# Nanobody substitutions against a bacterial plasmid stabilization protein

Target, a bacterial plasmid stabilization protein: MITLLAKAERDLRRIGPGPQRGRILAGLRDLDAGSDNLDTKALVGSAPWLRLRVGDYRVLYRDTDSAAGVVHVITRIVHRRELDRAVTTLPEG

Starting nanobody, numbered sequentially like the target: QVQLVESGGGSVQAGGSLRLSCAASGNISSIKQMGWFRQGPGKEREGVASILTSDGVTYYTDSVKGRFTISQDNAKNTIYLQMNSLKPEDTAMYFCAGGNWTFSGGLYYDLYDYWGRGTQVTVSS

In silico complex, binder last:
């Protein structure tokens, strides 16, 4: 399951409709499906946060468990140039 | 193959109510999320409300919260949109949509694979 938090929804609105939004959302679909072809990494020094790469964009997320399986909680969707700044805004966790 | 058929559109005065229905048929086991989208003249298609078919969790765009209610009848494979306190800015073609994956909190048309033909809602002042 994919859950977008408010900041991630605002990030997607800023990106707006177009091929890049389509690619990001396809990447989230693959994450929901448990695809093993995704470029994911843990964020060093920011456990439990993870990063999914989609082209020039970085999806910041964490995983939590539910009765229905893993939930991927998306907090930010930012251009790679903004990644360091976005990481400073992650909730403590 | 999935077919979505909307009904219940029409014309009402501001402050009025309408109820939209969307009946799903075909390979409906592939549908895990359903929603309502709308498109006004010269505007982009926007999400209105969505429902996860497995647990009934709902999401709404801010402009309709408190006025619109999405619901489902799993026995009939149908979702509804109860629209109360209608405003002229609610005037649009309303589309039913379905997708084969779980996504909470998002009303993005990019995520939906199946679409109805739409039903017109017109709200006059």
């Amino acid at each position: 399951m994919i859950t977008l938090l408010a900041k991630a929804e605002r990030d997607l609105r800023r990106i707006g409709p177009g091929p890049q939004r389509g690619r990001i959302l396809a990447g989230l679909r693959d994450l929901d499906a448990g695809s093993d072809n995704l470029d994911t990494k843990a964020l060093v020094g920011s456990a439990p946060w993870l990063r999914l790469r989609v082209g020039d964009y970085r999806v910041l997320y964490r995983d939590t468990d539910s009765a229905a399986g893993v939930v991927h909680v998306i907090t930010r969707i930012v251009h790679r140039r903004e990644l360091d700044r976005a990481v400073t805004t992650l909730p403590e966790g | 193959q999935v077919q979505l058929v909307e009904s219940g559109g029409g014309s009402v005065q501001a402050g009025g109510s309408l109820r939209l229905s969307c009946a799903a048929s075909g390979n409906i086991s592939s549908i895990k999320q359903m929603g309502w989208f709308r498109q006004g003249p010269g505007k982009e298609r926007e999400g209105v409300a969505s429902i996860l078919t497995s647990d009934g969790v709902t999401y709404y765009t801010d402009s309709v919260k408190g006025r619109f209610t999405i619901s489902q009848d799993n026995a009939k494979n149908t979702i509804y949109l109860q629209m109360n306190s209608l405003k002229p800015e609610d005037t649009a073609m309303y589309f039913c949509a379905g997708g084969n994956w779980t996504f909470s909190g998002g009303l993005y048309y990019d995520l939906y694979d199946y679409w109805g033909r739409g039903t017109q809602v017109t709200v006059s002042s």

All structures and binding effects described here are computed predictions, not laboratory measurements.

## Isoleucine in place of Leu107

If isoleucine in place of the nanobody's Leu107 is the only change, does binding stay the same?

Prediction: No, it increases. Neither side chain at this CDR3 position keeps steady contact with the target. The binder's Trp101 newly rests against target Asp32, so the benefit may be indirect. This candidate becomes the template, the best design so far and the basis for further substitutions.

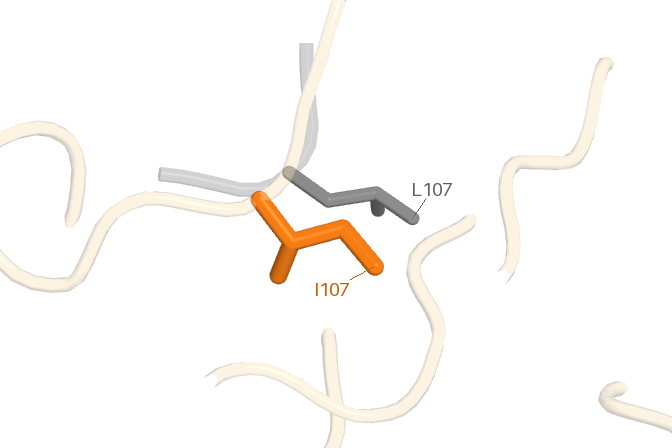
Isoleucine (orange) in place of Leu107 (gray), with no target residue (otherwise blue) close enough to draw. In every panel, a dashed line is a polar contact in that particular model; a bond that most other predictions lack is treated as absent in the text.

## Proline in place of Thr102

Is proline in place of Thr102 affinity-enhancing, affinity-reducing or neutral?

Prediction: Strongly affinity-enhancing. Threonine touches target Met1 and forms a backbone hydrogen bond with Ile2, whereas proline has no lasting contact. The binder's Phe103 also loses target Ile2, and its Ser104 loses Ile2 and Thr3.

In exchange, binder Trp101 hydrogen-bonds to target Asp32, Phe103 reaches target Leu12, and Glu44 meets target Pro17. Proline restricts the backbone and may hold the loop in a more suitable shape. It joins the template.

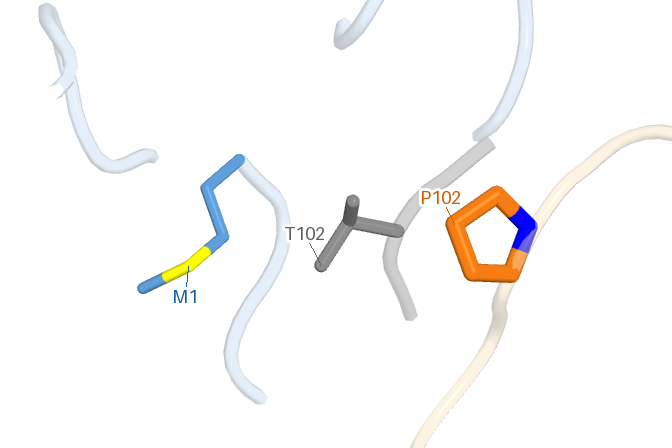
Proline in place of Thr102, beside target Met1.

## Tyrosine in place of Asp110

Does tyrosine in place of Asp110 compromise recognition of the target?

Prediction: Yes, severely. Aspartate forms a salt bridge with target Arg21 and a hydrogen bond to the Gly22 backbone. Tyrosine still lies against target Gly22 and Leu25 and bonds to the Gly18 backbone instead, but it is uncharged. The missing salt bridge is the likely cost, and Asp110 stays.

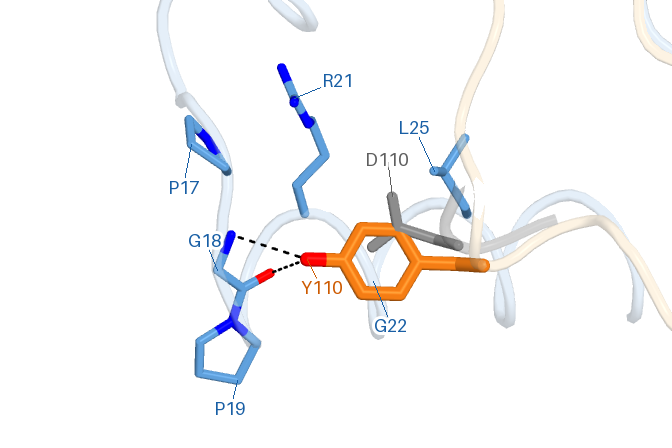
Tyrosine in place of Asp110, with target Gly18, Arg21, Gly22 and Leu25.

## Isoleucine in place of Leu111

With isoleucine in place of Leu111, does binding match the template's?

Prediction: Yes, approximately. Both isomers make hydrophobic contact with target Leu25, which seems to accept either branching pattern. The binder's Trp101 loses touch with target Ile2 at no evident cost. The template keeps leucine.

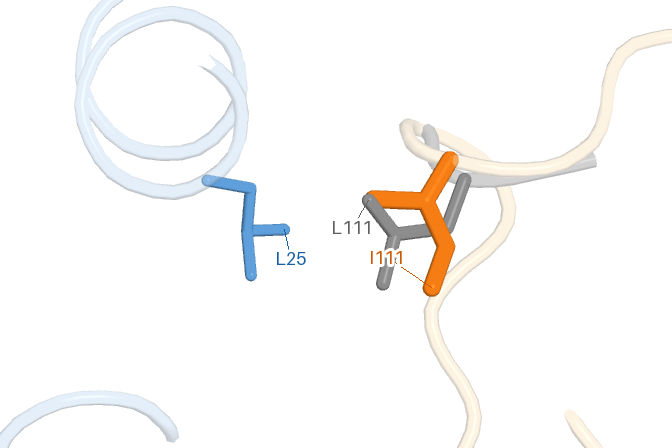
Isoleucine in place of Leu111, beside target Leu25.

## Leucine in place of Phe103, phenylalanine in place of Tyr108

Do leucine in place of Phe103 and phenylalanine in place of Tyr108 together enhance affinity, reduce it or leave it alone?

Prediction: They enhance it. Residue 103 keeps target Leu4 and trades Leu12, Leu25 and Leu28 for Ile2. Residue 108, now without its hydroxyl, keeps target Leu12 and Arg21, leaves Leu25, and adds Leu4, Glu9 and Arg13.

The binder's Ser104 gains backbone hydrogen bonds with target Ile2 and Leu4 and contact with Thr3, while its Glu44 and Asp110 stop packing against target Pro17 and Gly22, respectively. Better pairing with the target's strand may explain the gain, though neither substitution can be credited alone. Both enter the template.

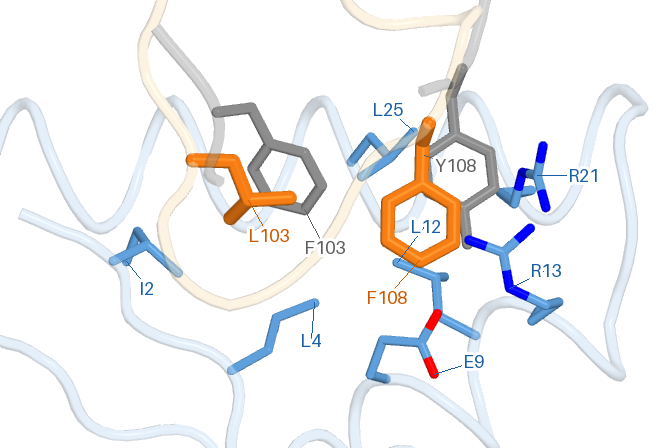
Leucine in place of Phe103 and phenylalanine in place of Tyr108, with target Ile2, Leu4, Leu12 and Arg21.

## Leucine in place of Asp110

Is recognition compromised by leucine in place of Asp110?

Prediction: Yes, badly. Aspartate pairs with target Arg21 and touches Leu25. Leucine is similar in shape but cannot offset arginine's positive charge. That explanation is an inference, since this candidate cannot be placed reliably on the target. The template is unchanged.

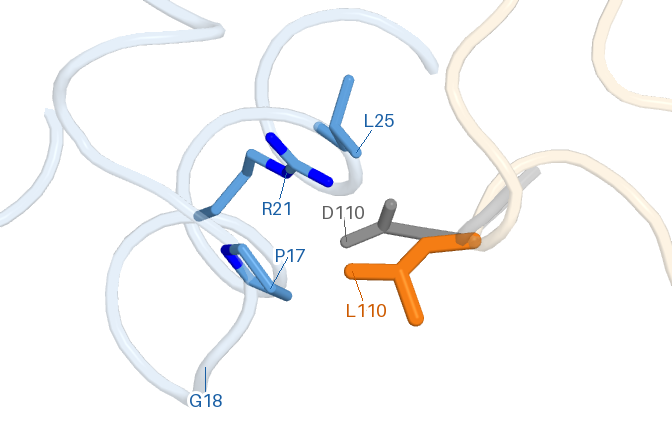
Leucine in place of Asp110, overlaid on the template's pose near target Arg21 and Leu25.

## Leucine in place of Ile107, tyrosine in place of Phe108

If leucine in place of Ile107 and tyrosine in place of Phe108 are the only differences, does binding remain the same?

Prediction: No, it falls sharply. Residue 107 loses its backbone hydrogen bond to target Arg13, and the broad contact of ring 108 shrinks to target Leu12. The binder's Ser104 also separates from the target's strand. A hydroxyl may fit poorly here, but its effect cannot be separated from the leucine's. The template retains Ile107 and Phe108.

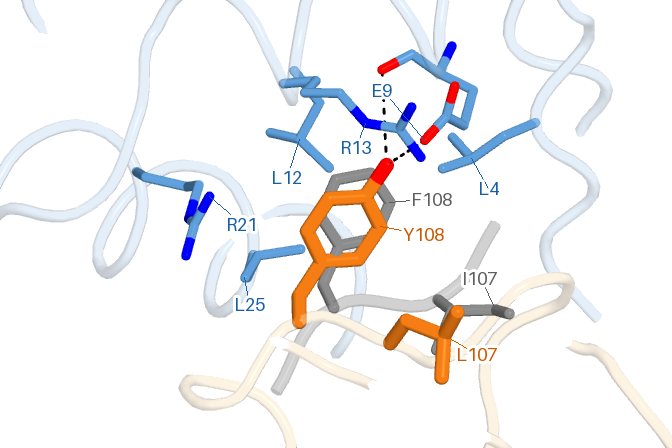
Leucine in place of Ile107 and tyrosine in place of Phe108, with target Leu4, Glu9, Leu12 and Arg13.

## Lysine in place of Ser104

Does lysine in place of Ser104 count as affinity-enhancing, affinity-reducing or neutral?

Prediction: Neutral. Lysine preserves the backbone bonds to target Ile2 and Leu4 and the contact with Thr3, and also reaches Met1. Strand pairing uses main-chain atoms, which probably explains why such a different side chain is tolerated. Serine remains in the template.

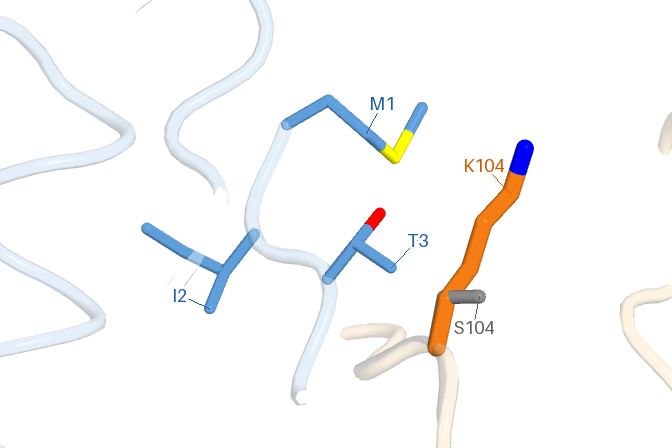
Lysine in place of Ser104, with target Met1, Ile2 and Thr3.

## Isoleucine in place of Leu52

Does isoleucine in place of Leu52 impair recognition?

Prediction: No, recognition is essentially unaffected. Neither residue at this CDR2 position engages the target steadily, so there appears to be little to gain or lose. The substitution is not kept.

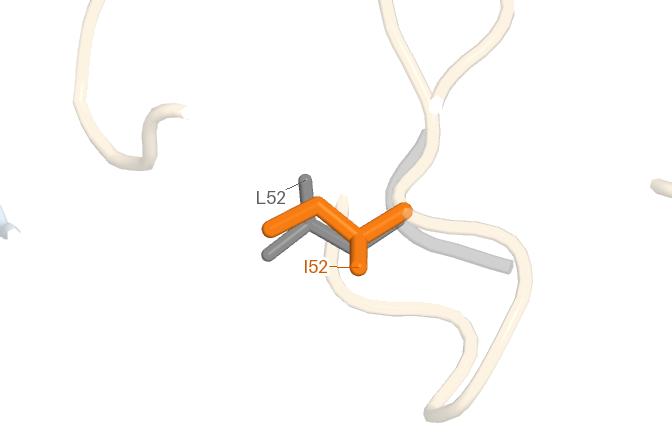
Isoleucine in place of Leu52, with no target residue near enough to show.

## Phenylalanine in place of Leu103, valine in place of Ser104

Does binding hold level with phenylalanine in place of Leu103 and valine in place of Ser104?

Prediction: No, it drops greatly. Phenylalanine keeps target Ile2 and Leu4 and adds Leu25, while valine retains serine's backbone bonds and its contact with target Thr3. The contacts do not explain the loss, and either substitution could be responsible. Neither is adopted.

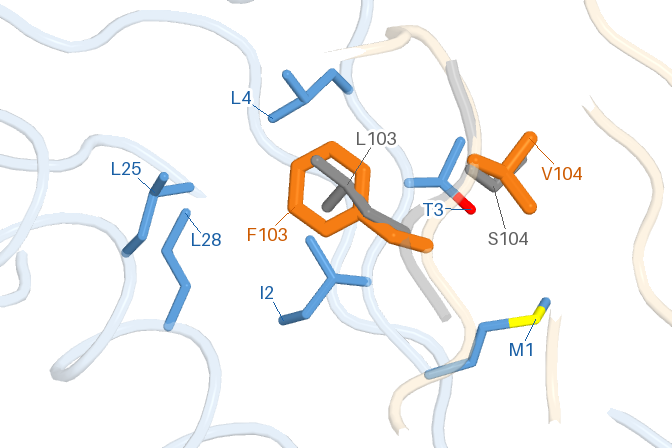
Phenylalanine in place of Leu103 and valine in place of Ser104, with target Ile2, Thr3, Leu4 and Leu25.

## Asparagine in place of Asp55, glutamate in place of Asp110

Is the combination of asparagine in place of Asp55 and glutamate in place of Asp110 affinity-enhancing, affinity-reducing or neutral?

Prediction: Neutral. Residue 55 has no steady target contact in either form. The longer glutamate keeps the salt bridge to target Arg21 and the Leu25 contact, and reaches Gly18 and Gly22. Binder Tyr59 gains target Glu9 and Phe108 gains target Leu25, while Ile107 loses its bond to target Arg13. The retained charge at 110 plausibly preserves binding. The template stands.

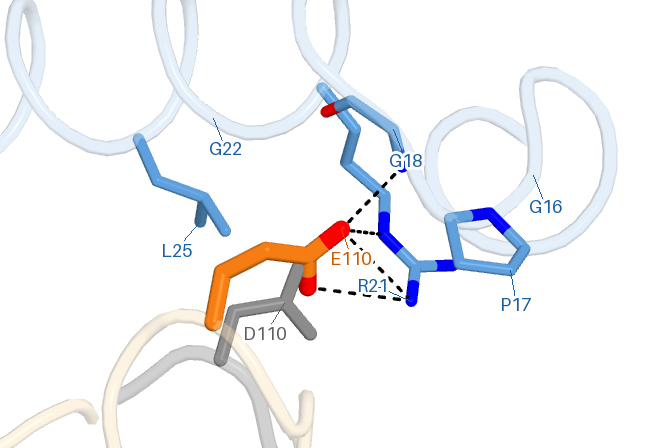
Glutamate in place of Asp110, with target Gly18, Arg21, Gly22 and Leu25.

## Threonine in place of Asn100

Does recognition suffer with threonine in place of Asn100?

Prediction: No, it is about the same. Both small polar residues only graze target Arg29, suggesting that neither contributes much. The template keeps asparagine.

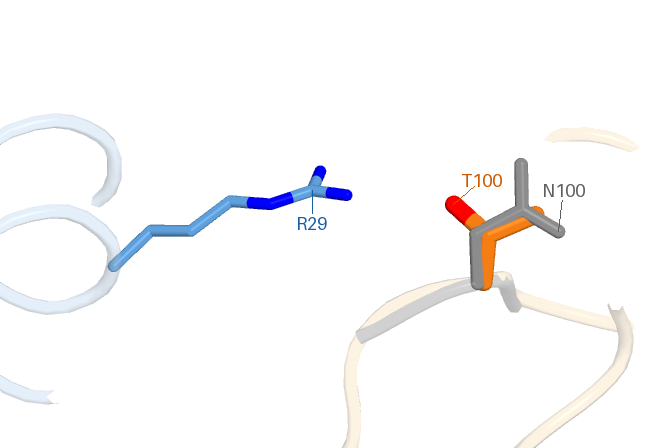
Threonine in place of Asn100, beside target Arg29.

## Tyrosine in place of Asp110, alongside Leu103 and Phe108

If the current template carries tyrosine in place of Asp110, does binding stay the same?

Prediction: No, it decreases steeply. No dependable bound arrangement emerges, so tyrosine's contacts are unknown. The result fits a need for negative charge opposite target Arg21, which aspartate and glutamate supply and leucine and tyrosine lack. Asp110 is retained.

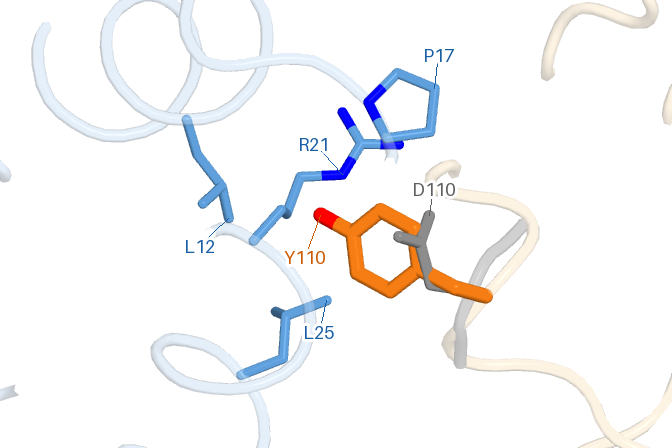
Tyrosine in place of Asp110, overlaid on the template's pose near target Leu12, Pro17, Arg21 and Leu25.

## Glutamine in place of Gly105, tryptophan in place of Gly106

Are glutamine in place of Gly105 and tryptophan in place of Gly106 jointly affinity-enhancing, affinity-reducing or neutral?

Prediction: Strongly affinity-reducing. Both glycines merely brush target Glu9, and Gly105 also skims target Leu4. The candidate's placement is too uncertain to assign contacts. Large side chains may crowd the target or prevent a turn that glycine allows. Both glycines stay.

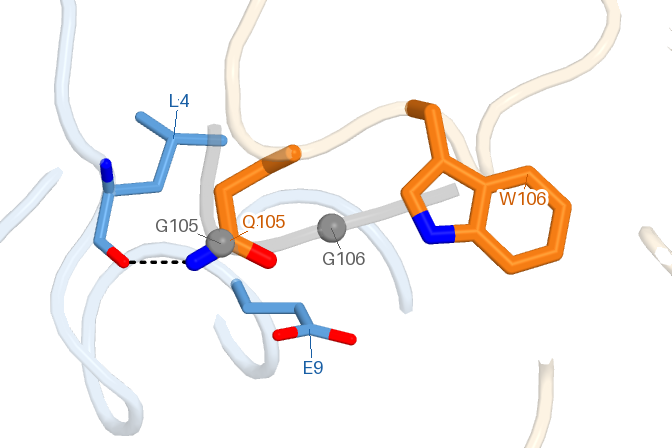
Glutamine in place of Gly105 and tryptophan in place of Gly106, with target Leu4 and Glu9.

## Tyrosine in place of Trp101

Does tyrosine in place of Trp101 compromise recognition?

Prediction: Yes, greatly. Tryptophan spans target Ile2, Leu28, Arg29 and Asp32, hydrogen-bonding to the last. With tyrosine the nanobody shifts, and the new ring lies against target Gly22, Leu25 and Ala26, bonding to the Gly22 backbone. Binder Leu103 leaves target Ile2 and Leu4 for Leu28. The larger indole ring seems to anchor the loop between strand and helix, and the template keeps it.

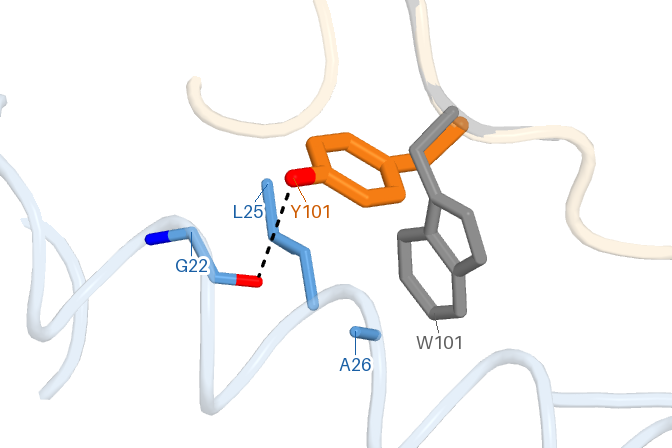
Tyrosine in place of Trp101, with the template overlaid on the new pose near target Gly22, Leu25 and Ala26.

## Isoleucine in place of Phe108

With isoleucine in place of Phe108 as the only difference, is binding unchanged?

Prediction: No, it decreases. Isoleucine holds target Leu12 and picks up Leu25 but gives up Leu4, Glu9, Arg13 and Arg21. The backbone bond from binder Ile107 to target Arg13 also disappears. Hydrophobicity alone seems insufficient without the ring's flat surface and reach. Phe108 stays.

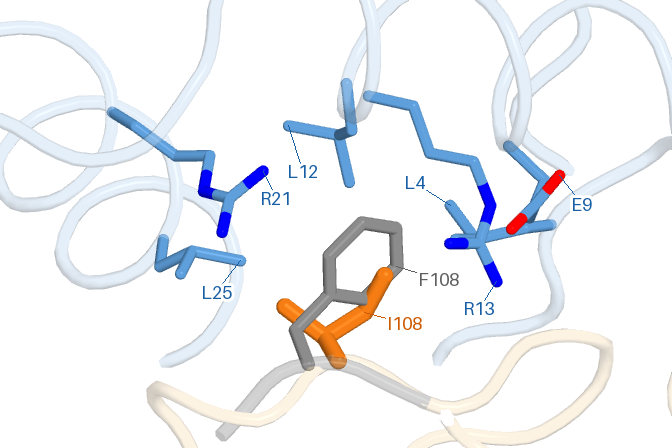
Isoleucine in place of Phe108, with target Leu4, Glu9, Leu12, Arg13, Arg21 and Leu25.

## Leucine in place of Trp101, threonine in place of Pro102

Do leucine in place of Trp101 and threonine in place of Pro102 enhance affinity, reduce it or have no effect?

Prediction: They reduce it greatly. Leucine still touches target Arg29 and Asp32 but loses Ile2, Leu28 and the Asp32 hydrogen bond. Threonine meets target Met1 and bonds through its backbone to Ile2 and Asp32, while other binder residues gain hydrogen bonds to target Thr3 and Arg29. These additions apparently cannot make up for losing the indole, proline's rigidity, or both. Neither substitution is kept.

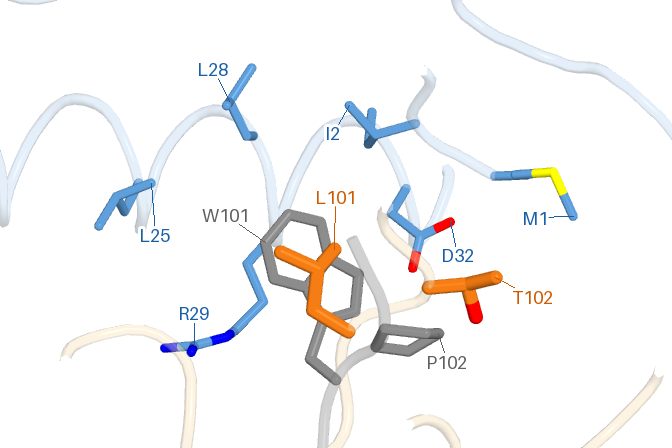
Leucine in place of Trp101 and threonine in place of Pro102, with target Met1, Ile2, Leu28, Arg29 and Asp32.

## What this target wants from a binder

The best design carries Pro102, Leu103, Ile107 and Phe108, and is predicted to bind far better than the starting nanobody.

Its sequence: QVQLVESGGGSVQAGGSLRLSCAASGNISSIKQMGWFRQGPGKEREGVASILTSDGVTYYTDSVKGRFTISQDNAKNTIYLQMNSLKPEDTAMYFCAGGNWPLSGGIFYDLYDYWGRGTQVTVSS

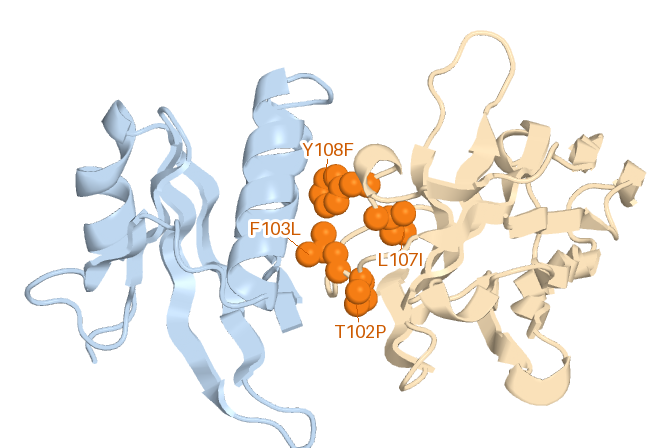
The whole final complex, with the target pale blue, the binder pale orange and the substituted side chains as orange spheres.

CDR3 carries the confidently modelled interface. The predictions favor tryptophan at 101 against target Ile2, Leu28, Arg29 and Asp32, phenylalanine at 108 around target Leu12, and an acidic residue at 110 opposite target Arg21. They also favor proline at 102 and isoleucine at 107, perhaps for loop shape, and leucine at 103 in combination with Phe108. Position 104 pairs its backbone with the target's strand as either serine or lysine, and 111 covers target Leu25 as either leucine or isoleucine.

The predictions argue against removing the charge at 110, shrinking 101 or 108, putting bulky residues at both 105 and 106, or combining Phe103 with Val104 or Leu107 with Tyr108.